# Designing an antibody Fv against an archaeal thioredoxin-like fold

The target is a thioredoxin-like fold domain-containing protein from a Heimdallarchaeota archaeon.

Target sequence: MKKPKVEVFSPVGVCGCSFATWIDNVWDILMKYKDYLEIESLTSDSSRAHKLGVGGQTVVINGESIPVFLLEQTLLKLLGKTLPIGDVL

Starting Fv, with VH and VL each numbered sequentially: VH: EVQLVESGGGLVQPGGSLRLSCEASEITLSNYLMNWVRQAPGKGLEWVSIIWAGGLINYADSVKGRFTISRDNSKNTMYLQMNSLRAEDTAVYYCARLEQYSYIKFWGQGTLVTVSS VL: QSVLTQPPSVSAAPGQKVTISCSGSSSIIGKRKISWYQQLPGTAPKLLIYDNSKRPSGIPDRFSGSKSGTSATLGITGLQTGDEADYYCGTIVYSQSRTVFGGGTKLTVL

The predicted pose of the binder on its target:
């Protein structure tokens, strides 16, 4: 069974922005399910970001951008049959 | 099993330079978060620098502008270039591979850097 | 500013139980995966506990980890003289792309 691929794109060298909450929320969600995911962290100026047409702070799952407020819901849908009973709750 | 082996430590005068190397066996470095962690004599662990698989790099404030982390994937080796060394940089330097974006499983044996006149 | 706070030392007799605390904010301890490392005298650190409570292969079950609220705890039962070491908690601060460690706790087995 293939793990869903999650790509996290982060701006280079910027930490004094209001986006710190976004990054922390994304990783806190991903770490709940990390054993079931293939996670890759990339910079928003990477060739991969350019190829996907994404920038800034972006999460991509299986090639599609996912807003953070839908991230956990999207992961639960993708992983529903894979997760052991009780781990989600 | 997996080994990380640091080298390049030694005695150097203040203001001098050293380059540390970390060679890996039985594992690859290219797709992992790699750290340098140091420990001054009798002190705790202090994170120094990280290089993420995707190219994100960060440094502790105490070493920014003086230290440069890099990786040569063809040699399965990570480096720490240390310039403008100070007495407070005296420490054992460990390389460490961070797993699953959450914890360090593999530590090297450390290499001693002594900065003294 | 220390993100993770540990007591500087703890002690107990052989065969007894000891706990070592690691305190921080709810945004760090409450949300992050916490790891624990053992450093025997003159050696490199070694992973004891990852993901708050999981043991890597080869770590005996007398070592345990837990987390509640703003505190993570390493528990050691059946203390042996060979457990005398420094113990560190650690985690990741993702917004700063860095690893952080607690200040360390020296365990003395008396």
């Amino acid at each position: 069974m293939k793990k869903p691929k999650v790509e996290v794109f982060s701006p280079v060298g910027v930490c004094g922005c209001s986006f710190a909450t976004w990054i922390d929320n994304v990783w806190d969600i991903l770490m709940k399910y990390k054993d079931y995911l293939e996670i890759e962290s990339l910079t928003s100026d990477s060739s991969r970001a350019h190829k996907l047409g994404v920038g800034g702070q972006t999460v991509v799952i299986n090639g599609e951008s996912i807003p953070v407020f839908l991230l956990e819901q999207t992961l639960l849908k993708l992983l529903g049959k894979t997760l052991p009973i009780g781990d989600v709750l | 099993e997996v080994q990380l082996v640091e080298s390049g430590g030694g005695l150097v005068q203040p203001g001098g330079s050293l380059r540390l190397s970390c060679e890996a066996s039985e594992i690859t470095l290219s797709n992992y978060l790699m750290n340098w962690v140091r420990q001054a004599p009798g002190k705790g662990l202090e994170w120094v620098s990280i290089i993420w698989a995707g190219g994100l790099i960060n440094y502790a404030d105490s070493v920014k502008g003086r230290f440069t982390i890099s990786r040569d994937n063809s040699k399965n080796t990570m480096y720490l270039q240390m310039n403008s060394l100070r007495a407070e940089d005296t420490a054992v330097y460990y390389c460490a591979r961070l797993e699953q974006y959450s914890y360090i499983k593999f530590w090297g044996q450390g290499t001693l850097v002594t900065v003294s006149s | 500013q220390s993100v993770l706070t540990q007591p500087p030392s703890v002690s107990a007799a052989p065969g007894q139980k000891v706990t070592i605390s690691c305190s921080g904010s709810s945004s760090i301890i409450g949300k992050r995966k916490i790891s624990w490392y053992q450093q025997l005298p003159g050696t490199a650190p070694k992973l004891l506990i990852y993901d708050n409570s999981k043991r890597p292969s080869g770590i005996p079950d007398r070592f345990s980890g837990s987390k509640s609220g703003t505190s993570a705890t390493l528990g050691i039962t059946g203390l042996q003289t060979g457990d005398e070491a420094d113990y560190y908690c650690g985690t990741i601060v993702y917004s700063q792309s860095r690893t952080v460690f607690g200040g360390g706790t020296k365990l003395t087995v008396l």

Every structure and binding effect here is a computer prediction, not a measurement.

## Design 1: VL Arg32→Asn

VL Arg32, in CDR-L1, forms salt bridges with the target's helical Asp24 and Asp28. Were the binder to carry Asn here, how would it fare against the baseline, the best design so far?

Result: Likely far worse. No reliable pose emerges. Asn is shorter and uncharged, so it probably cannot replace Arg against this acidic patch. Arg stays.

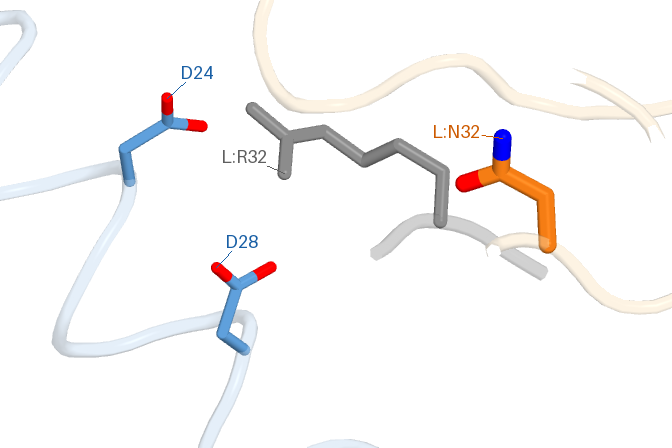
VL Arg32→Asn beside target Asp24 and Asp28, with the old side chain gray, the new one orange and target residues blue. Here and below, any dashes link polar atoms that lie close in one sampled model; the text counts only contacts that most of the models share.

## Design 2: VL Ser97→Pro

VL Ser97, in CDR-L3, makes no lasting contact with the target. What is the expected effect of Pro on binding?

Result: Expected to enhance binding, so Pro joins the baseline. It makes no lasting contact either. VH Tyr101 trades packing on target Met31 for Glu40, VH Trp52 leaves target Trp27, and VL Ser95 loses a backbone hydrogen bond to target Asp24. These shifts do not explain the gain, though Pro may stiffen the loop in a useful shape.

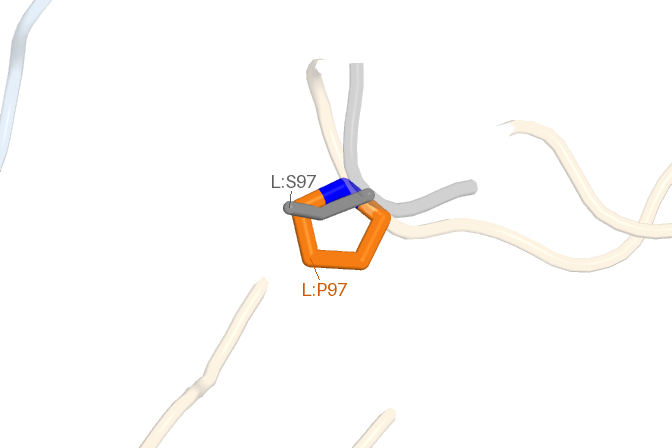
VL Ser97→Pro, with no target residue close enough to draw.

## Design 3: VL Lys33→Leu

VL Lys33, in CDR-L1, rests against the target's helical Met31. Does Leu leave affinity intact?

Result: Predicted affinity rises greatly, and the swap is carried forward. Leu packs on both Met31 and Lys34 of the target. It plausibly suits their nonpolar carbons while removing a positive charge near Lys34. Elsewhere, VH Trp52 and Ala53 gain contacts with target Ser41, while VH Gln100 loses its hydrogen bond to target Asp35.

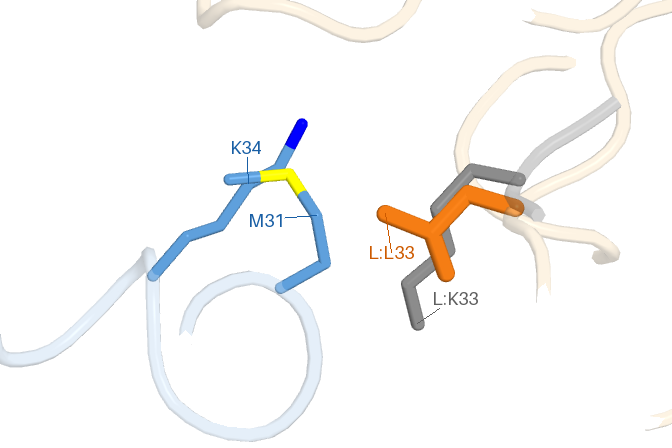
VL Lys33→Leu beside target Met31 and Lys34.

## Design 4: VH Leu56→Tyr

VH Leu56, in CDR-H2, packs against Thr43 on a target strand. How would a binder with Tyr compare with the baseline?

Result: Likely worse. Tyr loses the Thr43 contact and only grazes target Gly13. The large ring may not fit where Leu sits. Leu stays.

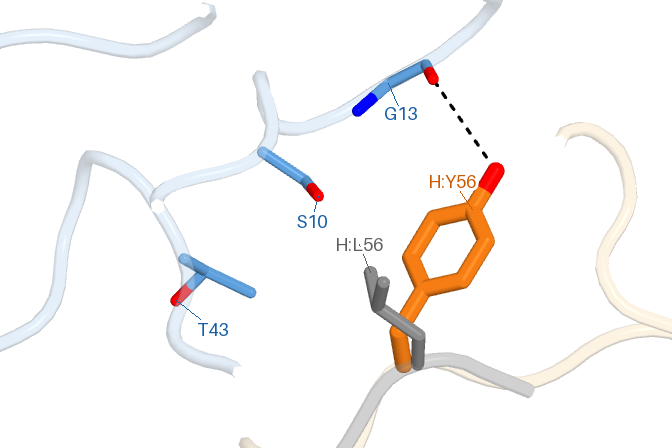
VH Leu56→Tyr near target Ser10, Gly13 and Thr43.

## Design 5: VH Leu56→Ile

What is the expected effect of replacing the same Leu, which lies against target Thr43, with Ile?

Result: Expected to have essentially no effect. Ile also packs on Thr43, although VL Ser95 loses a hydrogen bond to target Asp24. Similar size and hydrophobicity probably make the two interchangeable. The baseline keeps Leu.

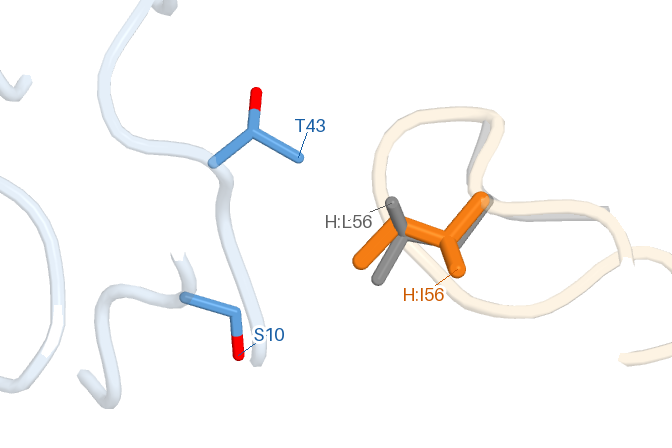
VH Leu56→Ile near target Ser10 and Thr43.

## Design 6: VH Leu33→Glu

VH Leu33, in CDR-H1, has no consistent contact with the target. Is affinity preserved with Glu?

Result: Predicted affinity increases, and Glu enters the baseline. It too has no consistent target contact. VH Gln100 regains its hydrogen bond to target Asp35, and VH Tyr101 packs on target Glu40 again. VH Trp52 switches from hydrogen bonding to packing on target Ser41, while VH Ala53 and VL Ser95 each lose a contact. The benefit may be indirect, through the arrangement of neighboring loops.

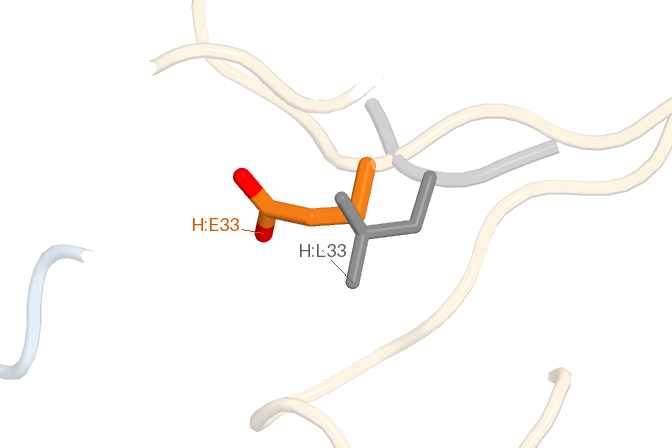
VH Leu33→Glu, with no target residue near enough to show.

## Design 7: VH Gln100→Trp

VH Gln100, in CDR-H3, hydrogen bonds to the target's helical Lys34 and Asp35 and packs on Lys34. Were it Trp, how would the binder fare?

Result: Likely far worse than the baseline. Trp still packs on Lys34 but makes neither hydrogen bond. The Gln amide can both accept and donate hydrogen bonds, which seems to suit this oppositely charged pair better than a bulky ring does. Gln stays.

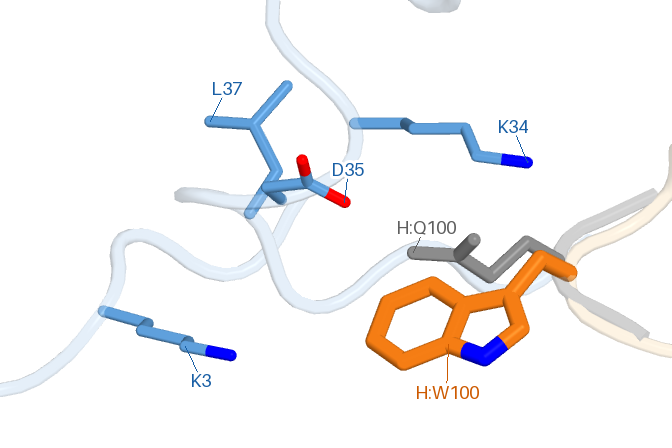
VH Gln100→Trp with target Lys3, Lys34, Asp35 and Leu37.

## Design 8: VH Leu56→Gly

Gly removes the VH Leu56 side chain that packs on target Thr43. What effect on binding is expected?

Result: Expected to make little difference. Gly only brushes Thr43, but VH Gly54 gains a backbone-to-backbone hydrogen bond with it, and VH Tyr101 loses its bond to the backbone of target Ile39. Together with Ile and Tyr, this suggests the position tolerates lost bulk better than added bulk. Leu is retained.

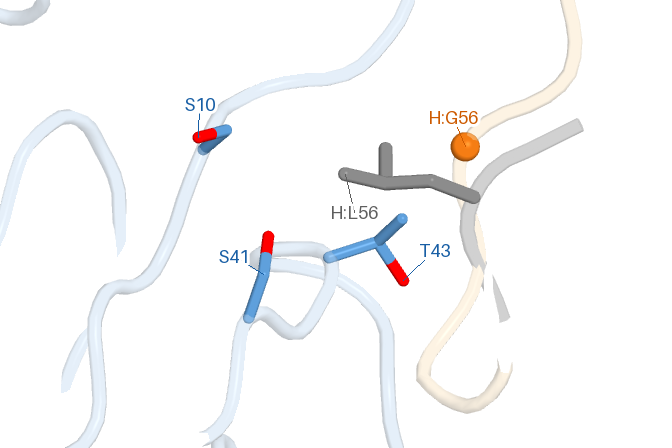
VH Leu56→Gly near target Ser10, Ser41 and Thr43.

## Design 9: VL Tyr94→Ser

VL Tyr94, in CDR-L3, packs against the target's helical Trp27. Does Ser leave affinity intact?

Result: No, predicted affinity drops steeply. Ser makes only a glancing contact with target Asp24, and the pose shifts. VH Trp52 and Leu56 leave the target's strand residues Ser41 and Thr43 for its helix, where both meet Phe19 and Trp52 also meets Ile23. The aromatic contact with Trp27 probably holds the Fv in position. Tyr stays.

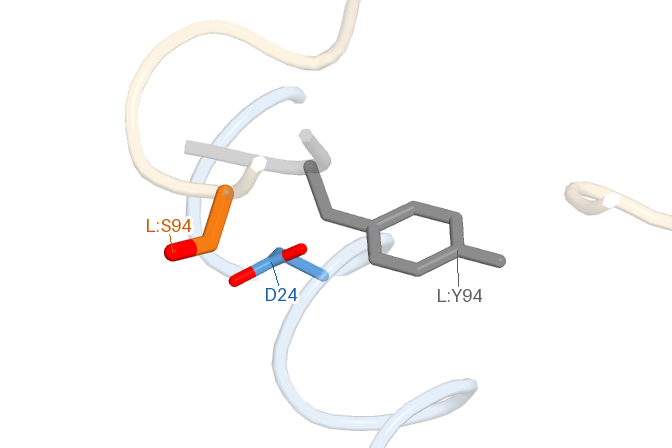
VL Tyr94→Ser near target Asp24, with the old binder laid onto the new pose.

## Design 10: VH Gly55→Phe

VH Gly55, in CDR-H2, lightly touches target Thr43. How would the binder fare with Phe?

Result: Likely worse than the baseline. Phe finds no stable target contact. VH Trp52 trades packing on target Ser41 for a hydrogen bond to it and packing on target Trp27, while VH Gln100 loses its bond to target Asp35. The loop may need a backbone shape that Gly adopts more easily. Gly stays.

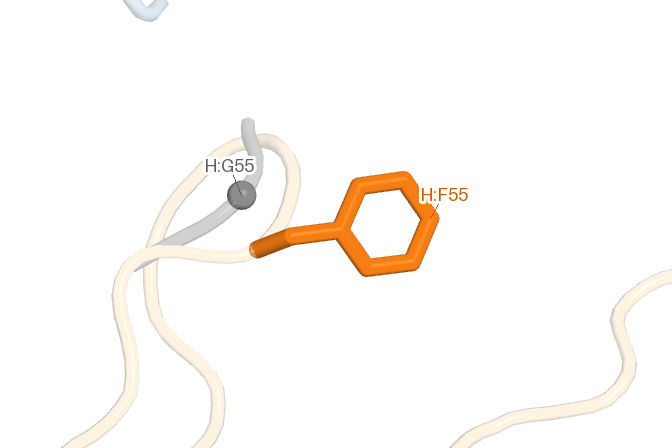
VH Gly55→Phe, with the old binder laid onto the new pose and no target residue close enough to draw.

## Design 11: VH Tyr103→Met

VH Tyr103, in CDR-H3, just grazes target Lys34. What is Met expected to do to binding?

Result: Expected to diminish binding. Met grazes Lys34 too, so the contacts do not account for the loss. The ring may support CDR-H3 in a way a flexible side chain cannot. Tyr stays.

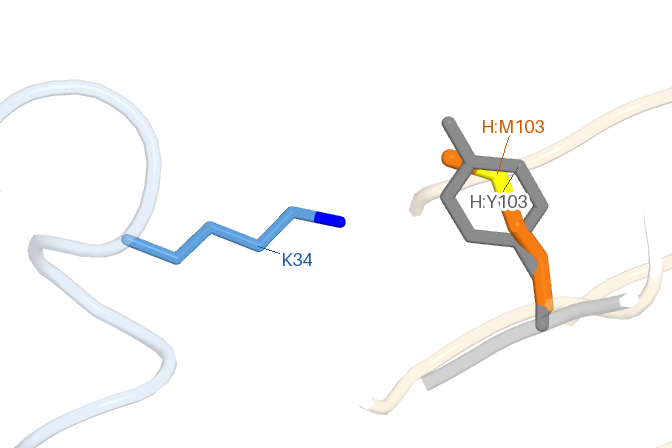
VH Tyr103→Met beside target Lys34.

## Design 12: VH Tyr101→Arg

VH Tyr101, in CDR-H3, packs on the target's helical Trp27 and strand residues Ile39, Glu40 and Ser41. It also hydrogen bonds to the backbone of Ile39 and Ser41. Is affinity intact with Arg?

Result: No, predicted affinity falls sharply. Arg keeps the Trp27 and Ile39 contacts but loses Glu40 and Ser41. A flat ring with a hydroxyl appears to fit between helix and strand much better than a flexible, charged chain. Tyr stays.

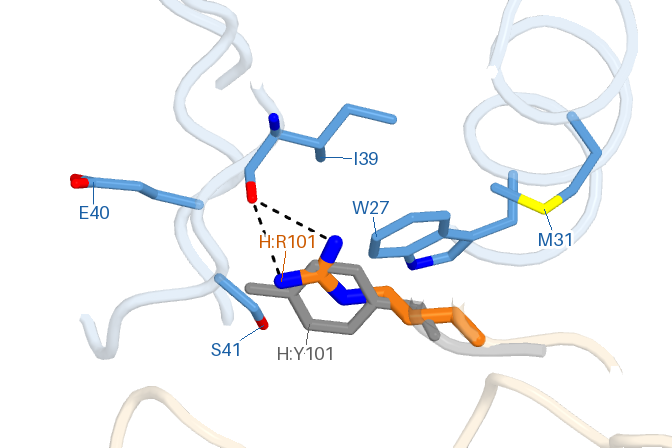
VH Tyr101→Arg among target Trp27, Met31, Ile39, Glu40 and Ser41.

## Design 13: VL Lys31→Leu

VL Lys31, in CDR-L1, packs against target Asp28. Were it Leu, how would the binder compare?

Result: Likely on par with the baseline. Leu packs on Asp28 as well. Lys makes no salt bridge there in the baseline, so its charge probably contributes little. Lys is retained.

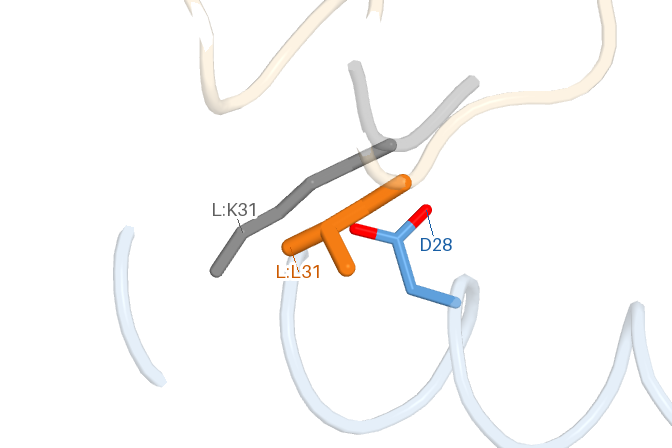
VL Lys31→Leu beside target Asp28.

## Design 14: VH Ser102→Leu

VH Ser102, in CDR-H3, hydrogen bonds to target Lys34. What is the expected effect of Leu?

Result: Expected to diminish binding greatly. The complex can no longer be modelled with confidence. Leu lacks the hydroxyl and may also crowd a spot suited to a small residue. Ser stays.

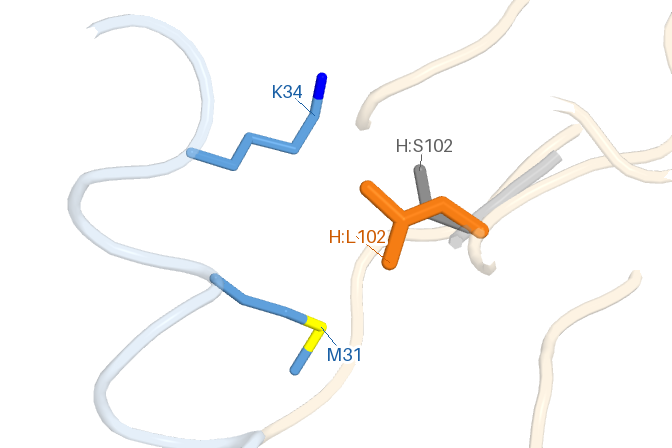
VH Ser102→Leu near target Met31 and Lys34.

## Design 15: VL Asp51→Glu

VL Asp51, in CDR-L2, forms a salt bridge with target Lys34. Does Glu preserve affinity?

Result: No, predicted affinity drops heavily. Glu keeps the bridge and packs on Lys34, but its negative charge lies close to target Asp35, and VH Ser102 loses its hydrogen bond to Lys34. A new salt bridge from VL Lys31 to target Asp28 does not make up the difference. The extra methylene probably disturbs a closely fitted polar network. Asp stays.

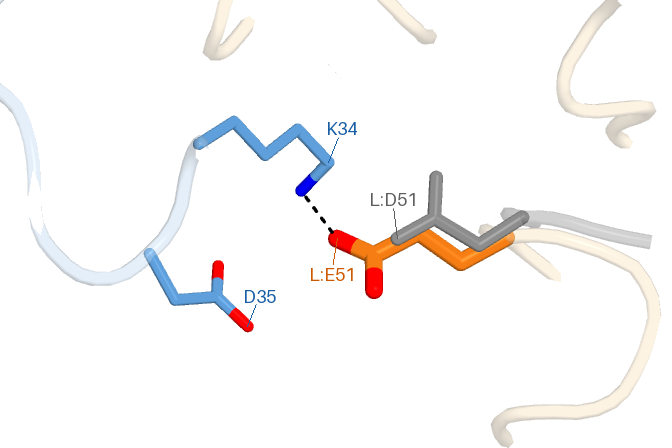
VL Asp51→Glu beside target Lys34 and Asp35.

## Design 16: VL Lys54→Ser

VL Lys54, in CDR-L2, forms a salt bridge with target Asp35. How would a binder carrying Ser fare?

Result: Likely level with the baseline. Ser has no lasting target contact, so the bridge seems dispensable, perhaps because water competes for both charges. The baseline keeps Lys.

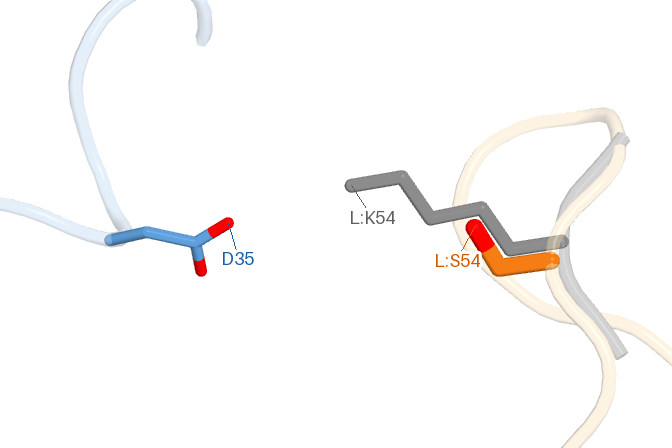
VL Lys54→Ser near target Asp35.

## Design 17: VH Tyr103→Phe

VH Tyr103 makes only light contact with target Lys34. What effect is expected from Phe, which lacks the hydroxyl?

Result: Expected to leave binding about the same. Phe touches Lys34 just as lightly. Since Met fares worse, the ring appears to matter more than the hydroxyl. Tyr is retained.

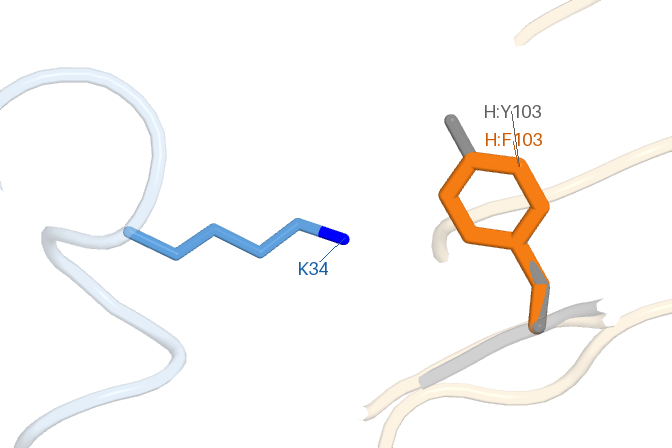
VH Tyr103→Phe beside target Lys34.

## The final design

The best overall is design 6, which carries VH Leu33→Glu/VL Lys33→Leu/VL Ser97→Pro. It is predicted to bind far better than the starting Fv, with a confidently modelled interface.

Final Fv: VH: EVQLVESGGGLVQPGGSLRLSCEASEITLSNYEMNWVRQAPGKGLEWVSIIWAGGLINYADSVKGRFTISRDNSKNTMYLQMNSLRAEDTAVYYCARLEQYSYIKFWGQGTLVTVSS VL: QSVLTQPPSVSAAPGQKVTISCSGSSSIIGKRLISWYQQLPGTAPKLLIYDNSKRPSGIPDRFSGSKSGTSATLGITGLQTGDEADYYCGTIVYSQPRTVFGGGTKLTVL

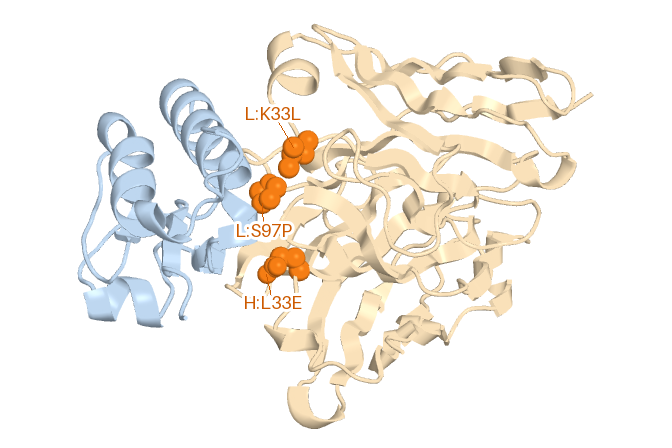
The final complex, with the target pale blue, the binder pale orange and side chains that differ from the start as orange spheres.

## What this target wants from a binder

The predictions favor aromatic residues around target Trp27: VL Tyr94 against it, and VH Tyr101 bridging to the strand from Ile39 to Ser41. They favor a long positive side chain, VL Arg32, at target Asp24, and a nonpolar one, VL Leu33, over target Met31 and Lys34. Target Lys34 also calls for precisely sized polar partners: VH Gln100, VH Ser102 and VL Asp51.

Away from direct contact, the predictions favor VL Pro97 and VH Glu33, along with Gly at VH 55 and an aromatic ring at VH 103. There is latitude at VL 31, VL 54 and VH 56.

They disfavor bulky aromatics at VH 55 and 56, hydrophobic replacements for the polar partners of Lys34, lengthening VL Asp51, and giving up VL Arg32 or either tyrosine that packs on target Trp27.